Target, a NIPSNAP domain-containing protein from Nevskiaceae: MSVFLVDRLIARPGRARELLRAYRERYVPGAQARGLRLERTLLSPPLWLEEQSNTLEFVWAMDGAAGFWAMTLQARPDPAMQGWWREAQELIESRERYLCAAVEELPSC

Starting design, an 80-residue minibinder: SLKEYLEEQESKILSFFKDAGVAEEQIEKYMSDYRRRSARLLAAAASGSGLSPEELRLRAEIIVLAIMAVAIREEGEALF

Backbone model:
């Protein structure tokens, strides 16, 4: 089944474009090396705000529980990932992560 | 077998929570929920539920992912 890890990042006012650039340069390559596929990158509101916060939402896909463990076991010991989040704090007002699946792939009963 | 899969996943989940430093009380809560859901699935399989092996494996994967999803939501950055 398809499993999704969603990163929801509220950028500090006016910092969303800078955050997207940094995320793509410093986080995305490592996530892809861990087996994640980036399926969506979403912006809310749907224009770049210069004096207000935007939310960036990154939808990562993986294959089942095996994909989840493969990603997770590689990510935990990687100090580069922890360093990224520490450095990104200057661009991020808040962040949330959640794990989900498509409703259509769930058992009907 | 389904039982072997669920036991292997239980060990992975427990090890991950311990390595992450999740509080013992929270670990007990997550693992109790995992074991309860696993027991229900094993009982359904043993009673001839009519579920295919593929459906039973899918439900087992969902149990694993659901426990992890709840833990990620409740523990936040400590897990990732």
């Amino acid at each position: 089944m398809s499993v999704f890890l969603v990163d929801r990042l509220i950028a500090r006012p006016g910092r969303a474009r800078e955050l997207l650039r940094a995320y793509r340069e410093r986080y995305v390559p490592g996530a892809q090396a861990r087996g994640l596929r980036l399926e969506r990158t979403l912006l809310s509101p749907p224009l770049w705000l210069e004096e207000q916060s935007n939310t960036l939402e990154f939808v990562w896909a993986m294959d089942g529980a095996a994909g989840f463990w493969a990603m997770t076991l590689q990510a935990r010991p990687d100090p580069a990932m922890q360093g990224w989040w520490r450095e990104a704090q200057e661009l991020i007002e808040s962040r949330e992560r959640y794990l989900c699946a498509a409703v259509e792939e769930l058992p009907s009963c | 077998s389904l039982k072997e899969y669920l036991e292997e996943q239980e060990s992975k989940i427990l090890s991950f929570f311990k390595d992450a430093g999740v509080a013992e009380e929270q670990i007990e809560k997550y693992m109790s929920d995992y074991r309860r859901r696993s027991a229900r699935l094993l009982a359904a399989a043993a009673s001839g539920s009519g579920l295919s092996p593929e459906e039973l494996r899918l439900r087992a994967e969902i149990i694993v992912l659901a426990i992890m999803a709840v833990a990620i939501r409740e523990e936040g950055e400590a897990l990732f």

The site combines a helical face of the target (A65, F68, W69, M71, T72, R76), neighbouring strands (V3, L5, R95 to L99) and residues near the chain ends (M1, P107). Helix 1 of the binder lies against target W69, helix 3 runs from P107 towards R97, and the C-terminal loop reaches R76 and R95. All structures and outcomes here are computed and have not been tested experimentally.

## Step 1: positions 58 and 65

L58->I + L65->N is predicted to bind more weakly than the baseline, which is the starting design. In helix 3, binder L58 packs against target M1 and P107, which isoleucine only grazes. Binder L65 rests on target V3, A65 and F68, whereas asparagine retains only V3. A polar amide probably suits this nonpolar patch poorly, although the two effects cannot be separated.

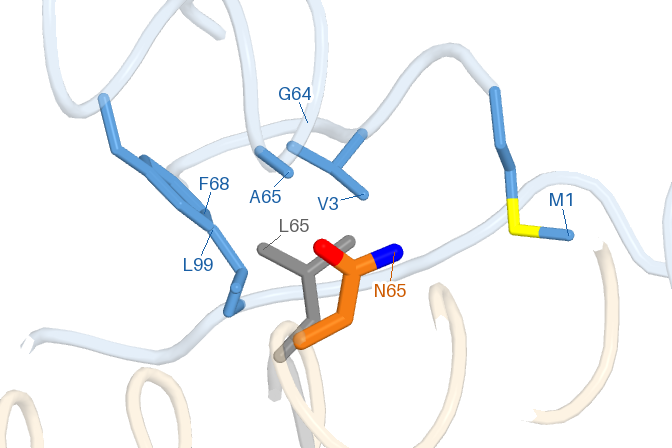
L65->N near target V3, A65 and F68, with the old side chain in gray, the new one in orange and target residues in blue. Each close-up shows one of several predicted models, with close polar atoms joined by dashes; the text goes by what most predictions agree on, which may be fewer bonds.

## Step 2: positions 9 and 69

Q9->R + A69->R may render the binder far less potent than the baseline, according to the prediction. Binder Q9, in helix 1, originally hydrogen-bonds to target W69, and binder A69, in helix 3, sits against target L99. The variant cannot be placed reliably. A long cation may not fit where alanine sat, but either arginine could be responsible.

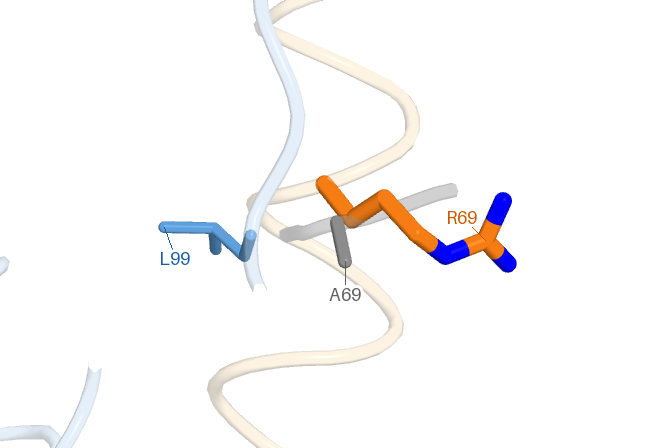
A69->R beside target L99.

## Step 3: position 9

The computed outcome for Q9->E, relative to the baseline, is essentially a draw. Glutamate keeps the hydrogen bond to target W69, presumably because it offers an acceptor at the same reach as glutamine.

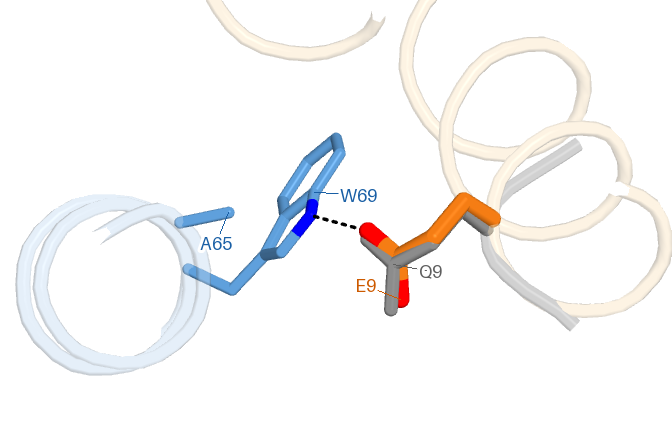
Q9->E with target A65 and W69.

## Step 4: position 12

K12->I yields a binder predicted to grip about as firmly as the baseline. Both side chains lean on target W69 from helix 1, suggesting that lysine contributes through its hydrocarbon stem rather than its charge.

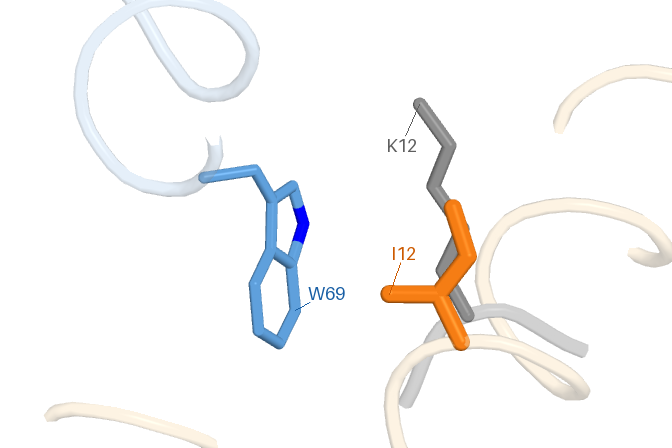
K12->I beside target W69.

## Step 5: position 65

L65->K is introduced, and the result is a steep decline in predicted binding. Leucine covers target V3, A65 and F68, while the lysine variant has no dependable bound arrangement. Burying a charge there is probably costly, which fits the loss seen with asparagine in step 1.

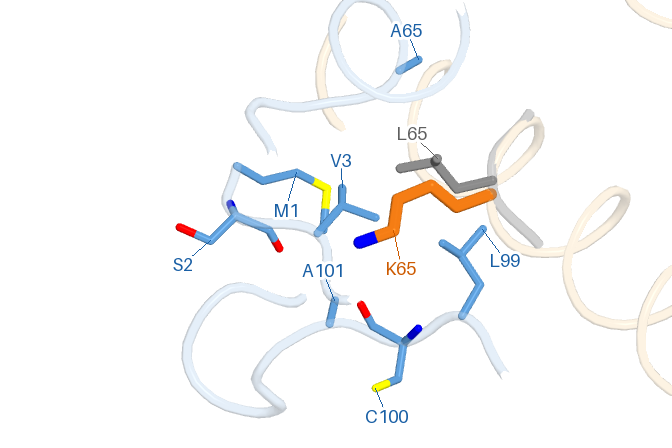
L65->K laid onto the baseline pose, near target M1, V3, A65 and L99.

## Step 6: position 16

F16->Y appears to make little difference to predicted binding. The helix 1 ring still meets target W69 and T72 but no longer R76. The retained aromatic packing seems sufficient, and the hydroxyl brings no evident benefit.

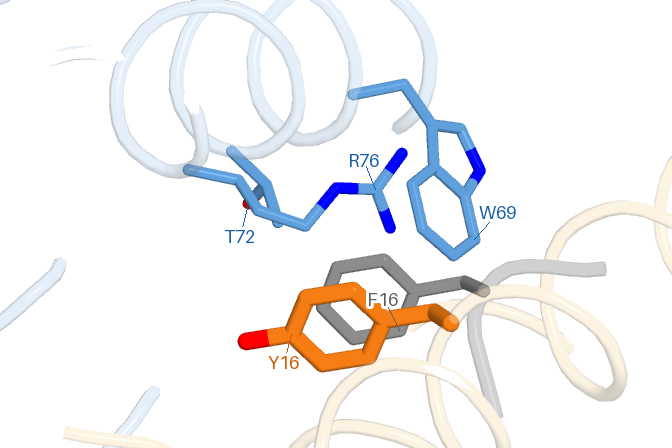
F16->Y with target W69, T72 and R76.

## Step 7: position 80

F80->Y is predicted to bind about as strongly as the baseline. The terminal phenylalanine packs against target F68, M71 and R97. Tyrosine instead lies along target R95, E96 and R97 and forms hydrogen bonds with R97, so polar contacts may compensate for the lost nonpolar ones.

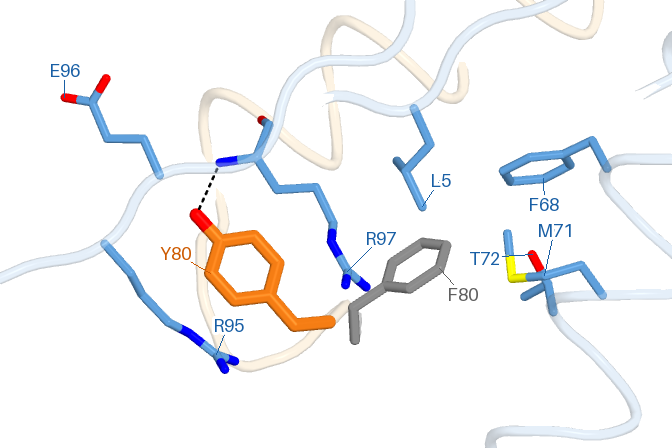
F80->Y among target F68, M71, R95, E96 and R97.

## Step 8: positions 58 and 72

L58->A + I72->Q may leave the binder as potent as the baseline, by the computed comparison. Alanine gives up target M1 and P107. Further along helix 3, isoleucine contacts target F68, R97 and L99, whereas glutamine merely brushes R97. Binder F80 shifts onto target T72 and L99, which may offset these losses.

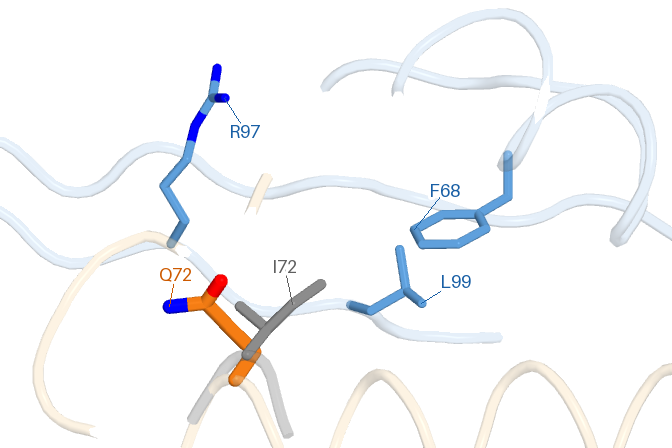
I72->Q with target F68, R97 and L99.

## Step 9: position 62

For I62->K, the predicted outcome against the baseline is a loss. Isoleucine in helix 3 spans target M1 and P107, but lysine keeps only M1. Binder R59 also lets go of target P107 and the C109 backbone. A nonpolar residue here probably helps hold the target's C-terminal segment.

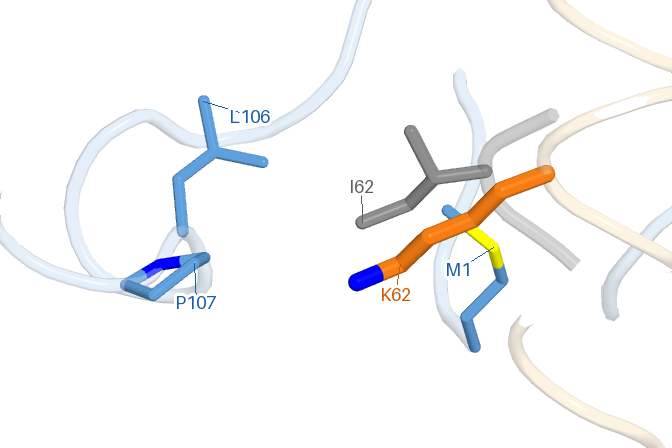
I62->K with target M1, L106 and P107.

## Step 10: position 77

E77->D gives a modelled grip comparable to that of the baseline. The shorter acid in the binder's terminal loop keeps the salt bridge to target R95 but no longer packs against it, apparently at little cost.

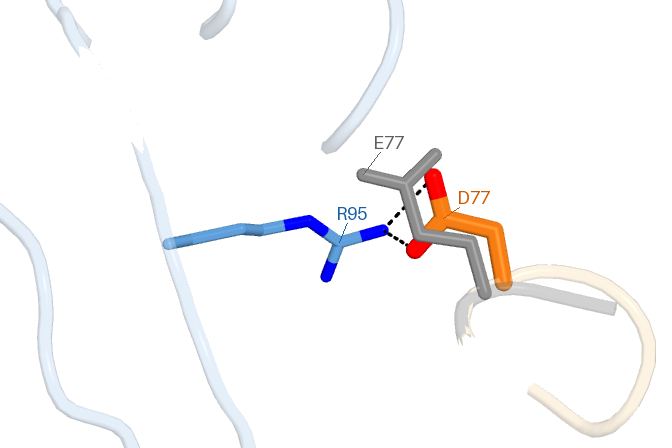
E77->D beside target R95.

## Step 11: positions 62 and 77

With I62->A + E77->G, predicted binding declines. Alanine retains target P107 but loses M1, and glycine gives up the salt bridge and packing with target R95. Reduced coverage at binder position 62 would agree with step 9, although a more flexible loop could also contribute.

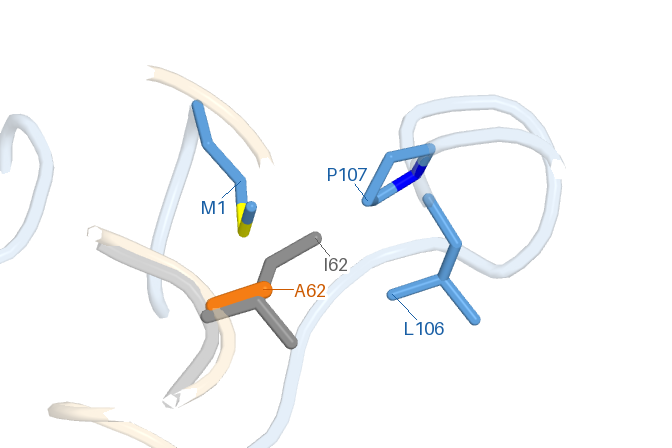
I62->A with target M1, L106 and P107.

## Step 12: positions 12 and 68

K12->E + M68->F reads as a loss for predicted binding. Binder position 12 still contacts target W69, and the new phenylalanine in helix 3 meets target F68 and W69 just as methionine does. These contacts do not explain the decline, which cannot be assigned to either substitution.

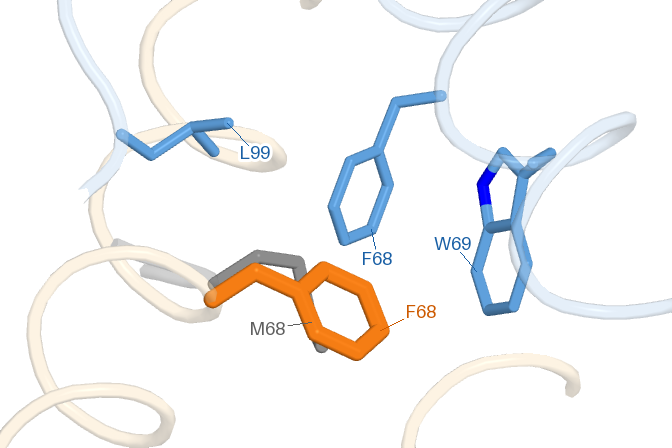
Binder M68->F with target F68, W69 and L99.

## Step 13: positions 77 and 78

E77->D + A78->V is expected to bind about as strongly as the baseline. Aspartate again pairs with target R95. Binder A78 only skims target R76 and valine finds no persistent partner, so the extra bulk seems to go unused.

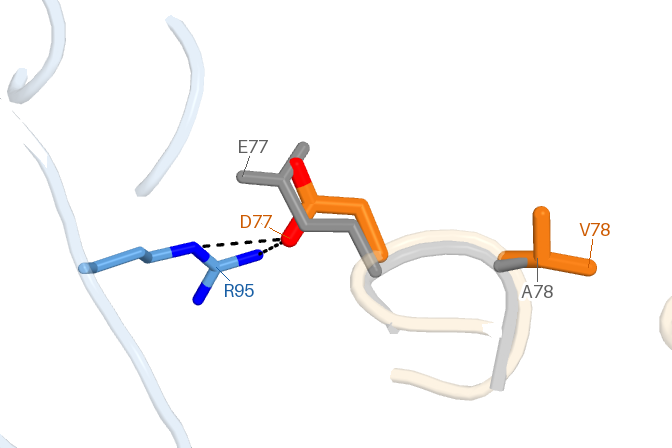
E77->D + A78->V near target R95.

## Step 14: position 77

E77->L is predicted to make the binder more potent than the baseline. Leucine abandons the salt bridge to target R95 and only grazes R97. Elsewhere, binder D19 gains packing and a salt bridge with target R76, and binder E61 reaches target M1, while binder L65 loses target F68.

Leucine's own contacts do not account for the gain, which may come from a resettling of the loop and nearby helices. Since aspartate is neutral and glycine accompanies a loss, removing the charge may not be enough. E77->L is carried forward into the new baseline.

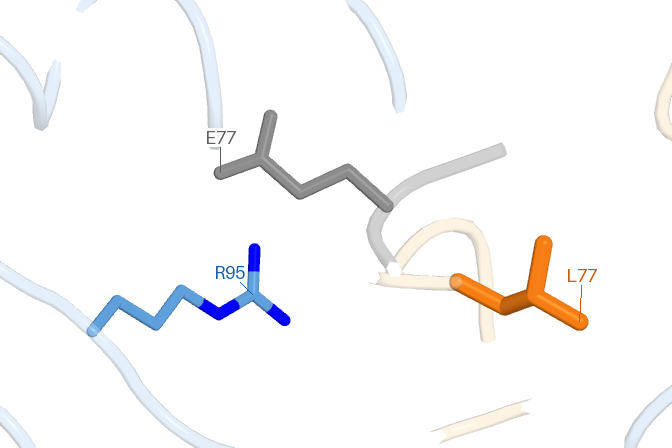
E77->L near target R95.

## Step 15: positions 19 and 69

The computed outcome for D19->Y + A69->D, measured against the new baseline, is a gain. In helix 1, tyrosine keeps the packing on target R76 and exchanges the salt bridge for a hydrogen bond to its backbone. Binder D69 replaces alanine's packing on target L99 with a hydrogen bond to that residue's backbone.

Binder R73 also gains a salt bridge to target E96 and packs on Y98, and binder L65 regains target F68, although binder E61 loses target M1 and G64. A short acceptor may suit the strand at L99 better than the arginine of step 2, but neither substitution is tested alone. Both join the baseline.

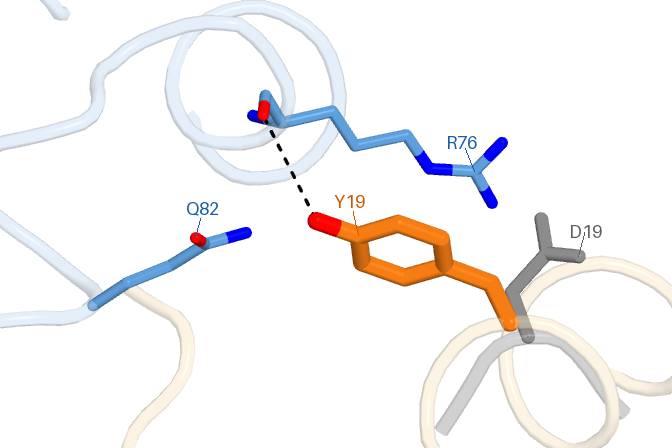
D19->Y with target R76 and Q82.

## Step 16: position 80

F80->H yields a binder predicted to grip far less firmly than the baseline. By this stage, binder F80 nestles among target L5, F68, M71, T72 and R97, with its backbone hydrogen-bonded to Y27 and R97. Histidine leaves this pocket for target M81, and its backbone bonds to Y27 and R34. The smaller, more polar ring probably cannot replace a large aromatic one, whereas tyrosine is tolerated on the earlier baseline.

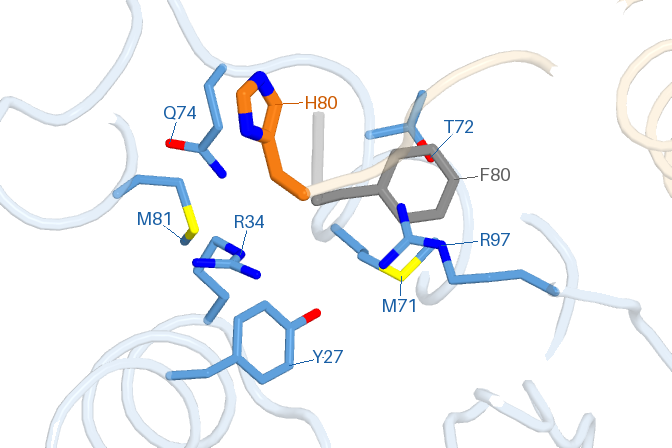
F80->H with target Y27, R34, M71, T72, M81 and R97.

## What the target favors

The best design is that of step 15, combining D19->Y + A69->D + E77->L. It has a confidently modelled interface and is predicted to bind better than the starting design.

Final sequence: SLKEYLEEQESKILSFFKYAGVAEEQIEKYMSDYRRRSARLLAAAASGSGLSPEELRLRAEIIVLAIMDVAIREEGLALF

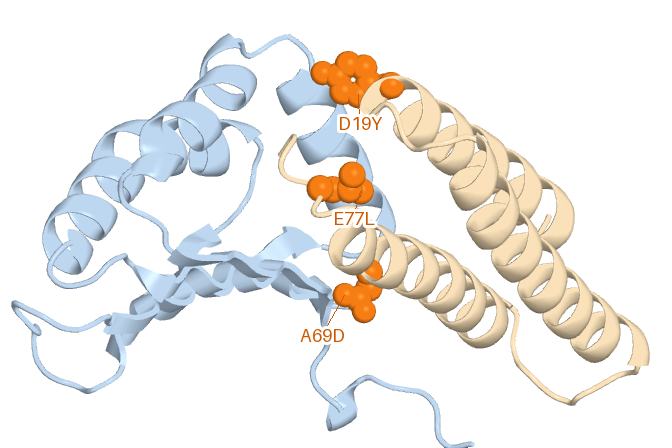
The final complex, with the target in pale blue, the binder in pale orange and the side chains that differ from the start as orange spheres.

The predictions favor a nonpolar core: binder I62 on target M1 and P107, binder L65 on target V3, A65 and F68, and binder F80 in the pocket around target F68 and M71. Binder I13, F16, V64 and M68 cover target W69, where binder position 9 accepts glutamine or glutamate, position 12 lysine or isoleucine, and position 16 phenylalanine or tyrosine.

Around this core, they favor leucine over an acid at binder position 77, making the salt bridge to target R95 dispensable. They also favor binder Y19 and D69 together, which hydrogen-bond to the target backbone at R76 and L99.

The predictions argue most clearly against lysine at binder positions 62 and 65 and histidine at 80. The combinations Q9->R + A69->R, L58->I + L65->N, I62->A + E77->G and K12->E + M68->F are also disfavored, although the share of each substitution remains unresolved.